The target is a small nuclear ribonucleoprotein (SnRNP)-like protein from Runella.

Target sequence: MSKRLVKISLNDLPAHANELIGKTVNVVLKSNQTFYGQCERIENAFFVLRDFRKHAHQLAFTQIESVIYDKSATF

Starting antibody Fv, numbered sequentially along each chain: VH: EVQLQESGPGLVKPSETLSLTCTVSGFSIEDGTYSWVRQPPGKGLEWLGVMLLDGGTNYNSVFKSRLTISKDNSKNQVSLKLSSVTAADTAVYYCARGRDGGLELEYWGQGTLVTVSS VL: DIVLTQSPDSLAVSLGERATINCRASESVYGFFYNSLHWFQQKPGQPPKLLIYRASNRESGIPDRFSGSGSRTDFTLTISSLQAEDVAVYYCHQSVTLTSTFGGGTKVEIK

The predicted pose of the binder on its target:
């Protein structure tokens, strides 16, 4: 209802790439596994997400369902 | 200055394991992707596999069962092992670093020839 | 795996003339943002040298006579005025996924 969450489908991801850099996101895989952390970099083959334990995850676009972030949060 | 240098034995016997090391200077290997590419004498380039930022790997399906790529962050080295070699594995082996953490192979080593022979 | 087919296998061109090399991919190499199709030059006894990345971007230090064009499955490397130092084998390479492949190469010679 007063939700500020924005869901970006894989098809829309290119249009949002630059604004996601540095933001905290959830990356949802087609397997339903979810990764939470900061969007560090977006490349042609993979999304680089840094979790709060400082471990980098290179998440292949072929495995990504969507990216979710809080629109009110600017990091 | 960025440099990649392949090293290892130049001669390997059939059925043994080919083992190579790529020593990197000028960059931390933790910030880049590294690929192994080989070239049999007089033939074209064959992509073997990649080491990603997080230590993940992806391999050419033809070599997948025999191939291991690993890294040692403390020595700034990326390594290749190819098991059960035959004469067909005779080639110049290159390591290469991707551009800006991507997959465009911008920096290459000089290559090292490995001959598989009795 | 994506197969890259280069044509011709070899090419002889007079100094100062145009050389054109084609690369066809078995499936699109357009990712989410760009075409992941790259061109390399290799001279005898040397490692490959990146010329063009992402279909059309010249690598730093590459002369402007080298240009790349194309999209999705059909790509071209053009040398607008061939020089003696351009005698080499040229390879296309795709990295649209985490499993890369190279084309078979095109040998360019002086006619």
């Amino acid at each position: 209802m007063s939700k500020r969450l924005v869901k970006i489908s894989l098809n829309d991801l290119p249009a949002h790439a630059n604004e996601l850099i540095g933001k905290t996101v959830n990356v949802v895989l087609k397997s339903n596994q979810t990764f939470y952390g900061q969007c560090e970099r977006i490349e042609n083959a993979f999304f680089v997400l840094r979790d709060f334990r400082k471990h980098a995850h290179q998440l292949a676009f072929t495995q990504i369902e969507s990216v979710i972030y809080d629109k009110s949060a600017t990091f | 200055e960025v440099q990649l240098q392949e090293s290892g034995p130049g001669l390997v016997k059939p059925s043994e394991t080919l083992s190579l090391t790529c020593t990197v200077s000028g960059f931390s290997i933790e910030d880049g992707t590294y690929s192994w590419v080989r070239q049999p004498p007089g033939k074209g380039l064959e992509w073997l596999g990649v080491m990603l930022l997080d230590g993940g790997t992806n391999y050419n399906s033809v070599f997948k069962s025999r191939l291991t790529i690993s890294k040692d962050n403390s020595k700034n080295q990326v390594s290749l092992k190819l098991s059960s070699v035959t004469a067909a594995d005779t080639a110049v082996y290159y390591c290469a670093r991707g551009r800006d953490g991507g997959l465009e192979l911008e920096y290459w080593g000089q290559g090292t020839l490995v001959t598989v022979s009795s | 795996d994506i197969v890259l087919t280069q044509s011709p296998d070899s090419l002889a061109v007079s100094l100062g003339e145009r050389a054109t090399i084609n690369c066809r991919a078995s499936e699109s190499v357009y990712g989410f943002f760009y075409n992941s199709l790259h061109w390399f030059q290799q001279k005898p006894g040397q490692p490959p040298k990146l010329l063009i990345y992402r279909a059309s971007n010249r690598e730093s230090g590459i002369p402007d006579r080298f240009s790349g064009s194309g999209s999705r499955t059909d790509f071209t490397l053009t040398i607008s005025s061939l020089q003696a130092e351009d005698v080499a084998v040229y390879y296309c390479h795709q990295s649209v996924t985490l499993t890369s492949t190279f084309g078979g190469g095109t040998k360019v010679e002086i006619k």

All structures and binding effects here are computed, not measured.

## Candidate 1: VL G31→N

Q: VL G31, in CDR-L1, only grazes target N44. Is G31→N predicted to weaken binding?

A: Yes, severely, so the starting design remains the running best. No reliable bound arrangement emerges. The loop may need a backbone shape that glycine allows.

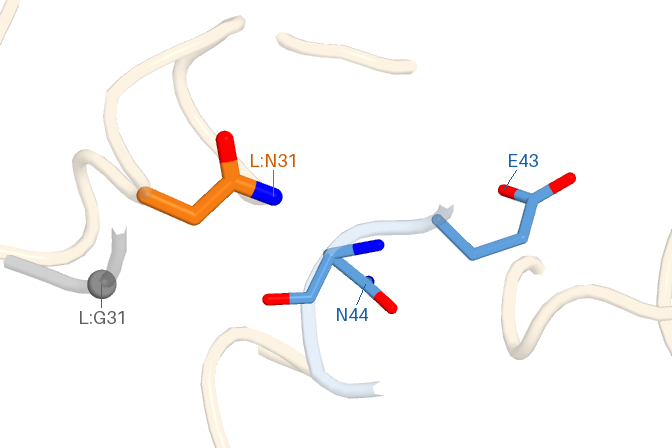
VL G31→N near target E43 and N44, with the old side chain gray, the new one orange and target residues blue. Here and below, any dashes link polar atoms that lie close in one sampled model; some don't hold up in repeat predictions, and the text doesn't count them.

## Candidate 2: VH L53→Y

Q: VH L53, in CDR-H2, rests against target strand residue Q58 and hydrogen-bonds to it through its backbone. Does L53→Y enhance predicted binding?

A: No, it is essentially unaltered, and leucine stays. Tyrosine keeps both contacts and adds a hydrogen bond to target R41. Losses elsewhere, including the salt bridge from VL R54 to target E43, may offset that gain.

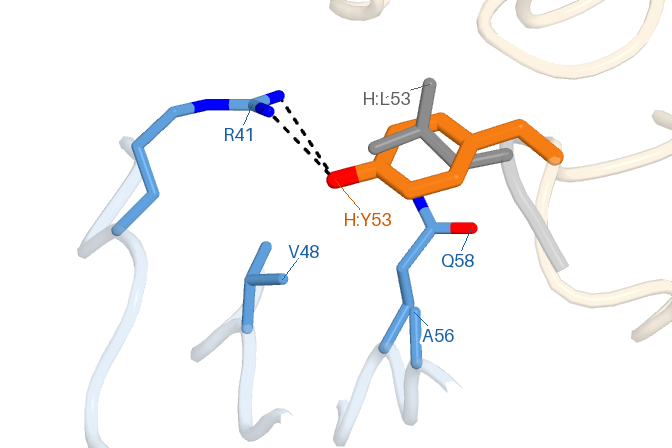
VH L53→Y with target R41, V48, A56 and Q58.

## Candidate 3: VL G31→Y

Q: VL G31 makes only glancing contact with target N44. Would dropping G31→Y from the panel mean missing a better binder?

A: No, drop it; predicted binding declines. Again the complex cannot be placed with confidence. Tyrosine costs less than the smaller asparagine, so bulk alone is an unlikely explanation.

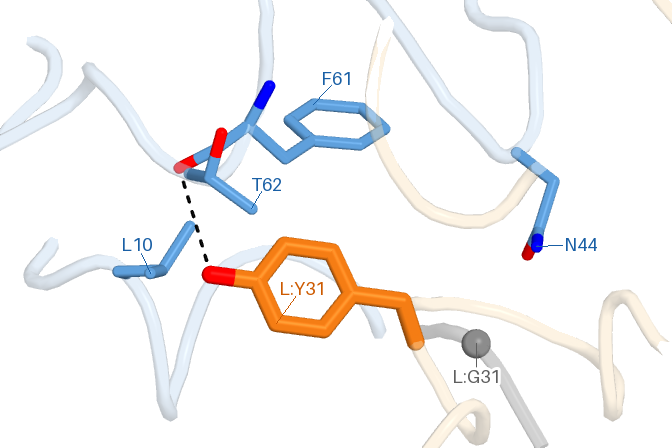
VL G31→Y with target L10, N44, F61 and T62.

## Candidate 4: VL F33→R

Q: VL F33, in CDR-L1, lies against target P14, A17, I42, E43 and F61, and its backbone bonds to N44. Does F33→R weaken binding in the model?

A: No, binding looks unaffected, and phenylalanine stays. Arginine keeps the target I42 and N44 contacts and hydrogen-bonds to N18. Neighbouring VL F32 leaves target L10 and picks up L13, A17 and I42, perhaps compensating for the missing ring.

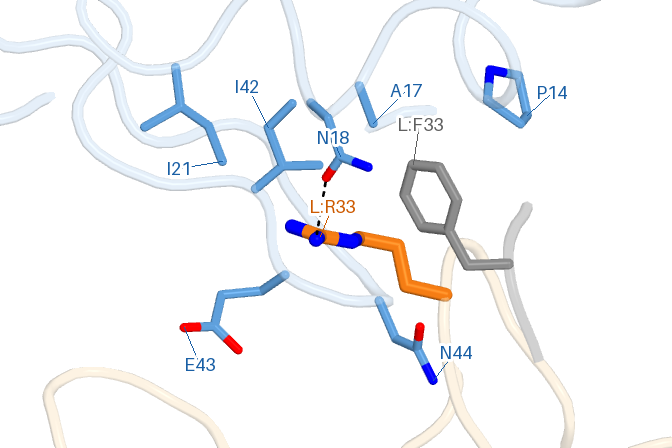
VL F33→R with target P14, A17, N18, I42 and N44.

## Candidate 5: VL Y34→T

Q: VL Y34, in CDR-L1, packs against target N44 and shares two hydrogen bonds with it. Is the Y34→T variant expected to bind better?

A: No, predicted binding falls, and the change is discarded. The model gives no dependable complex to inspect, but a short, branched threonine probably cannot cover target N44 as the ring does.

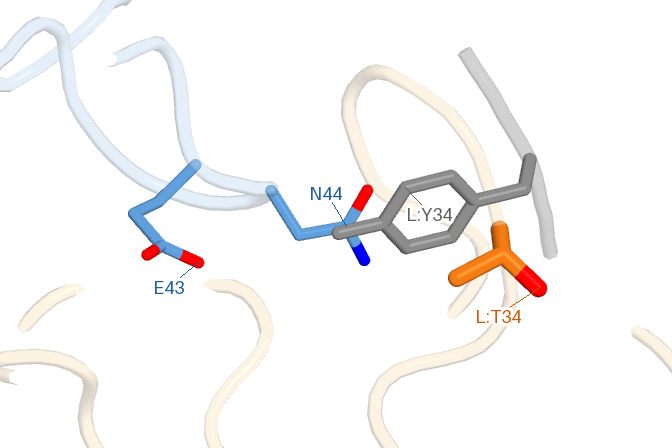
VL Y34→T beside target E43 and N44.

## Candidate 6: VH D54→S

Q: VH D54, in CDR-H2, hydrogen-bonds to the backbone of target Q58. Would passing over D54→S sacrifice a better binder?

A: No, computed binding declines, so aspartate stays. The binding mode becomes uncertain. Serine is shorter and uncharged, and may be a poorer partner for the target backbone.

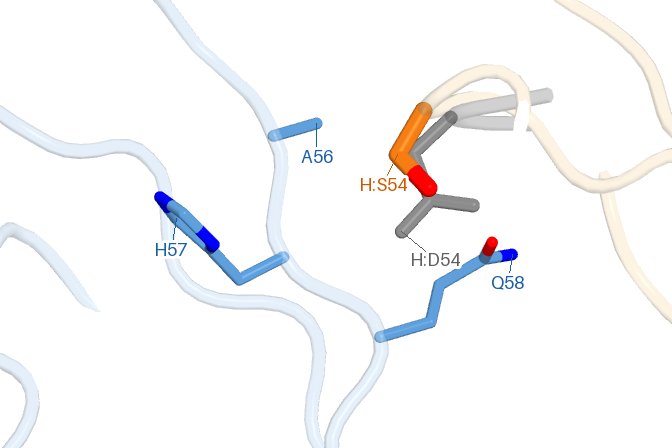
VH D54→S with target A56, H57 and Q58.

## Candidate 7: VL F32→I

Q: VL F32, in CDR-L1, contacts the hydrophobic target residues L10, P14 and F61, while its backbone bonds to N44. Is F32→I predicted to weaken binding?

A: No, it strengthens it, and this becomes the running best. Isoleucine gives up target L10 but keeps the rest. New packing joins VH D54 to target Q58, VL T97 to T62, and VL L98 to A60. Meanwhile the salt bridge to target E43, a VL Y34 bond to N44 and the VL F33 contact with F61 disappear.

A smaller hydrophobic group may let the Fv settle more snugly. Candidate 2 makes similar trades without benefit, however, so contacts explain this only partly.

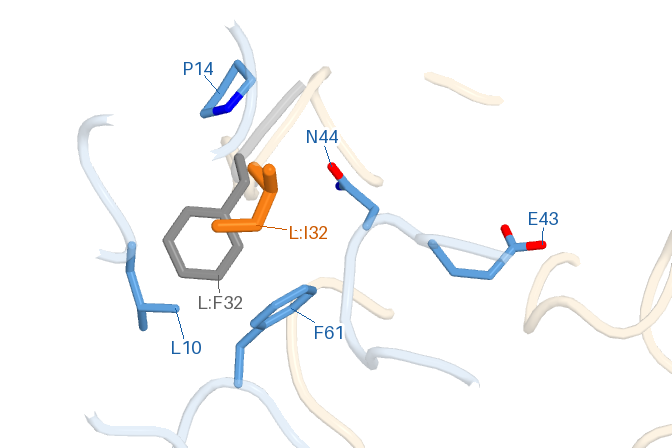
VL F32→I with target L10, P14, N44 and F61.

## Candidate 8: VL T97→Y

Q: VL T97, in CDR-L3, now sits against target T62. Does T97→Y enhance modelled binding?

A: No, it reduces it, and threonine stays. Tyrosine leaves target T62 and merely brushes A45. VL Y34 regains its bond to target N44, but contacts with Q58 and A60 are lost, suggesting that the ring disturbs the fit along that strand.

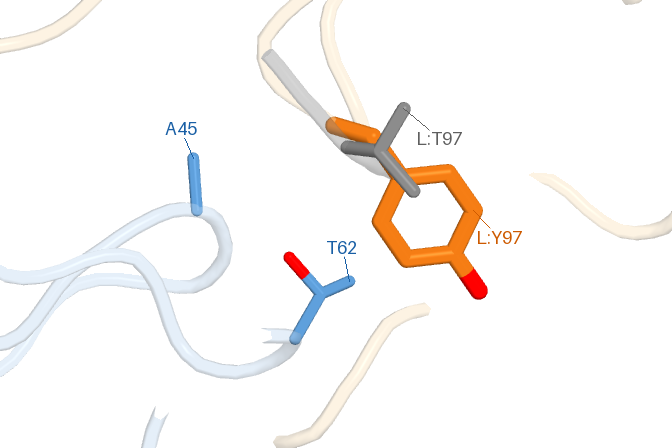
VL T97→Y with target A45 and T62.

## Candidate 9: VL E59→A

Q: VL E59, in CDR-L2, has no lasting contact with the target. Would leaving out E59→A mean overlooking a better binder?

A: No, it is predicted to bind about the same and is not kept. Alanine makes no stable contact either, so this charge probably matters little to the interface.

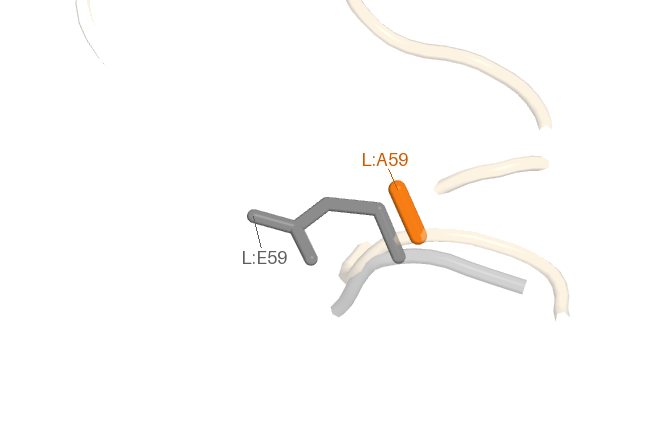
VL E59→A, with no target residue close enough to draw.

## Candidate 10: VL G31→A

Q: In the running best, VL G31 still just grazes target N44. Is G31→A expected to weaken binding?

A: Yes, and glycine stays. Alanine makes the same faint contact, while VH D54 loses its hold on target Q58, despite new backbone bonds from CDR-H3. Three quite different replacements all fare worse, suggesting that CDR-L1 relies on glycine's conformational freedom.

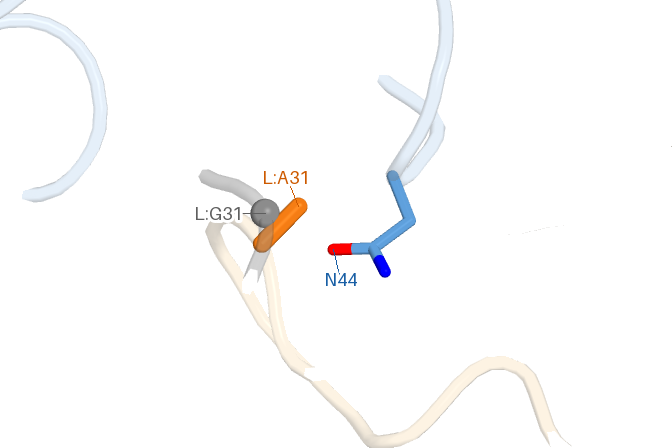
VL G31→A beside target N44.

## Candidate 11: VL V96→W

Q: VL V96, in CDR-L3, lightly touches target N44 and A45. Does the V96→W variant improve predicted binding?

A: No, it reduces it, so valine stays. Tryptophan packs against target A45, F61 and T62, and VL I32 gains a backbone bond with N44, while VH D54 loses one to Q58. These contacts do not readily explain the decline; the large ring may strain the fit.

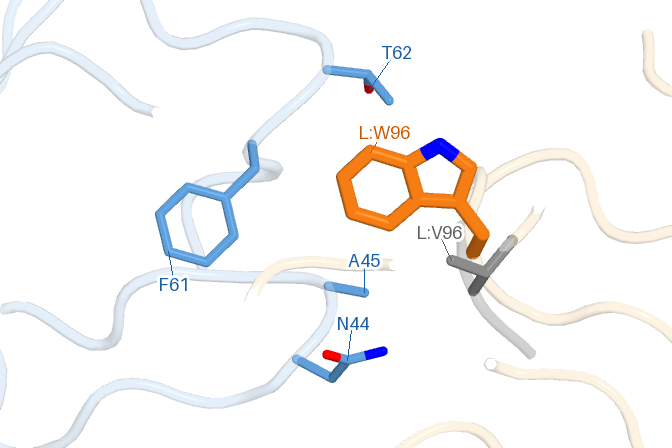
VL V96→W with target N44, A45, F61 and T62.

## Candidate 12: VH G101→Y

Q: VH G101, in CDR-H3, skims target R41, F46 and Q58. If G101→Y is dropped, is a better binder lost?

A: No, modelled binding is about the same, and the running best stands. Tyrosine lies against target R41, a common pairing for an aromatic ring, and VL I32 gains a backbone bond with N44. VL T97 leaves target T62, which may cancel the benefit.

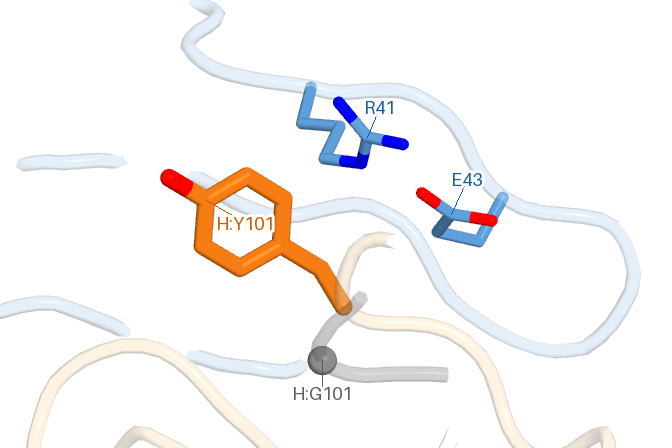
VH G101→Y with target R41 and E43.

## Candidate 13: VH G102→T

Q: VH G102, in CDR-H3, scarcely reaches target strand residue F46. Does G102→T weaken computed binding?

A: No, it strengthens it, and the change joins VL F32→I in the running best. Threonine takes over from VH L103 in packing against target F46. The backbones of VH D100 and G101 bond to target R41 and Q58 respectively, and VL I32 gains a backbone bond with N44, though VH D54 loses one to Q58. The branched side chain probably both covers the ring and steadies the loop.

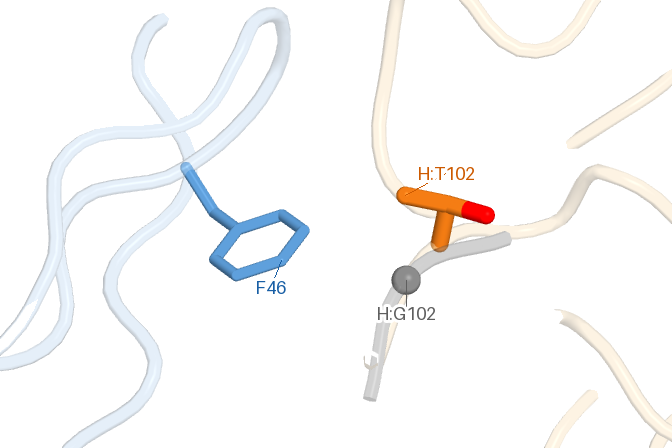
VH G102→T beside target F46.

## Candidate 14: VH G56→E

Q: VH G56, in CDR-H2, makes no consistent target contact. Is G56→E predicted to enhance binding?

A: No, it reduces it sharply and is discarded. Glutamate only brushes target A56 and Q58, while the two new CDR-H3 backbone bonds and the contact with target T62 vanish. Glycine may support a turn that positions the VH loops.

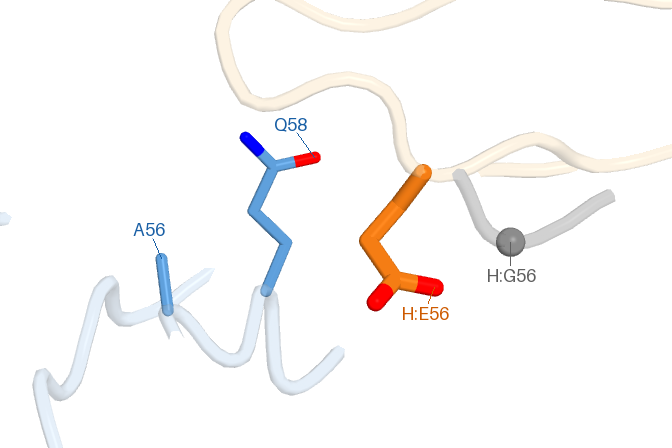
VH G56→E with target A56 and Q58.

## Candidate 15: VH G101→R

Q: VH G101 now bonds to target Q58 through its backbone. Would omitting G101→R mean missing a better binder?

A: No, predicted binding declines, so glycine stays. Arginine presses against target R41, bringing two positive charges together. Both it and VH L53 lose their bonds to target Q58, although VH D54 gains one. Since neutral tyrosine is tolerated here in the earlier background, repulsion is a likelier cause than size.

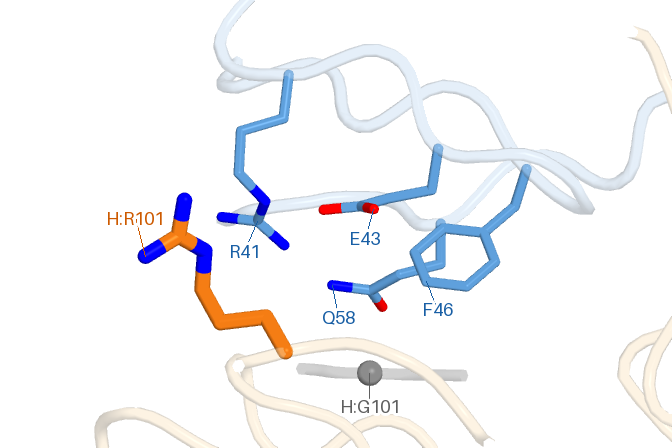
VH G101→R with target R41, E43, F46 and Q58.

## Candidate 16: VL Y34→Q

Q: VL Y34 still packs against target N44 and bonds to it through its backbone. Does Y34→Q weaken binding in the prediction?

A: Yes, it does, and tyrosine stays. Glutamine keeps the backbone bond but loses the packing. Together with the threonine result, this suggests that the ring's broad surface matters and polarity alone cannot replace it.

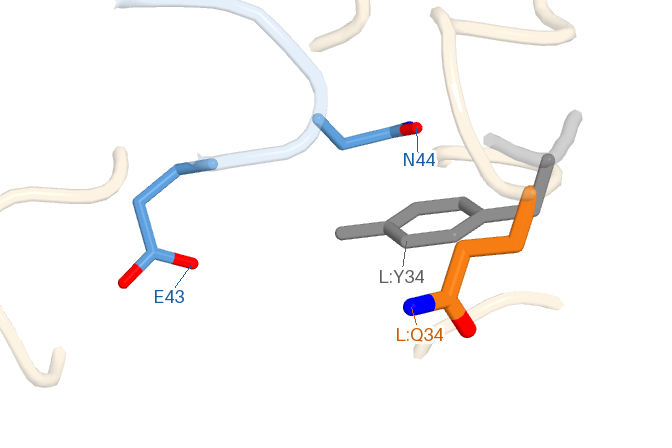
VL Y34→Q beside target E43 and N44.

## Candidate 17: VL I32→M

Q: VL I32 now contacts target L13, N44 and F61, with two backbone hydrogen bonds to N44. Does the I32→M variant enhance predicted binding?

A: Yes, and it becomes the running best. Methionine keeps all these contacts and also reaches target P14, while VL L98 adds packing against A45. A flexible hydrophobic chain probably follows this helical surface better than branched isoleucine or rigid phenylalanine.

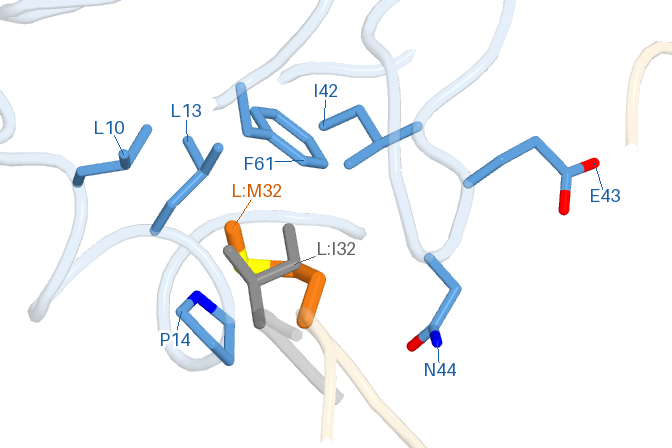
VL I32→M with target L13, P14, N44 and F61.

## The resulting design

The best design overall carries VL F32→M, reached through isoleucine, and VH G102→T. It is predicted to bind far better than the start, with a confidently modelled interface.

Final sequences: VH: EVQLQESGPGLVKPSETLSLTCTVSGFSIEDGTYSWVRQPPGKGLEWLGVMLLDGGTNYNSVFKSRLTISKDNSKNQVSLKLSSVTAADTAVYYCARGRDGTLELEYWGQGTLVTVSS VL: DIVLTQSPDSLAVSLGERATINCRASESVYGMFYNSLHWFQQKPGQPPKLLIYRASNRESGIPDRFSGSGSRTDFTLTISSLQAEDVAVYYCHQSVTLTSTFGGGTKVEIK

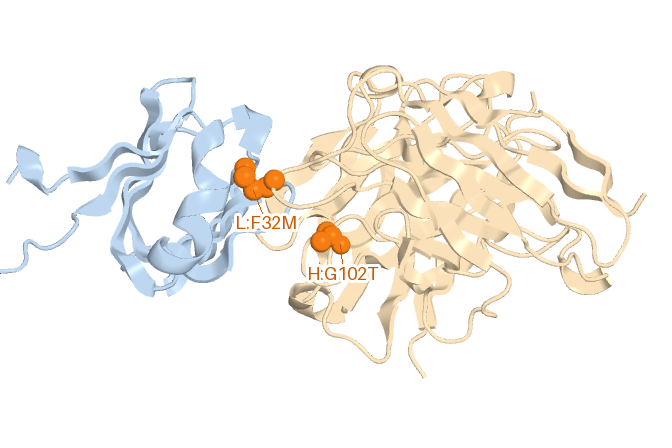
The whole final complex, with the target pale blue, the binder pale orange and side chains that differ from the start as orange spheres.

## What this target wants

The predictions favor a CDR-L1 that holds target loop residue N44 through the backbones of VL 32 to 34 and a hydrogen bond from VL S36. VL 34 does best with its tyrosine ring. At VL 32, an aliphatic side chain, especially methionine, suits the hydrophobic patch of target L13, P14 and F61. VL 33 is more forgiving, accepting phenylalanine or arginine.

On the target's strands, the models favor holding Q58 with VH L52, L53, D54 and the backbone of VH G101, and R41 with the backbone of VH D100. VH 54 prefers aspartate to serine, while VH 53 takes leucine or tyrosine. Target F46 is covered by a compact threonine at VH 102 and by VL L98, with VL T97 against target T62.

The predictions argue against replacing VL G31, putting glutamate at VH 56, placing large rings at VL 96 or 97, or setting a positive charge at VH 101 beside target R41. Extra contacts alone do not reliably improve predicted binding, particularly when the hold on target Q58 suffers.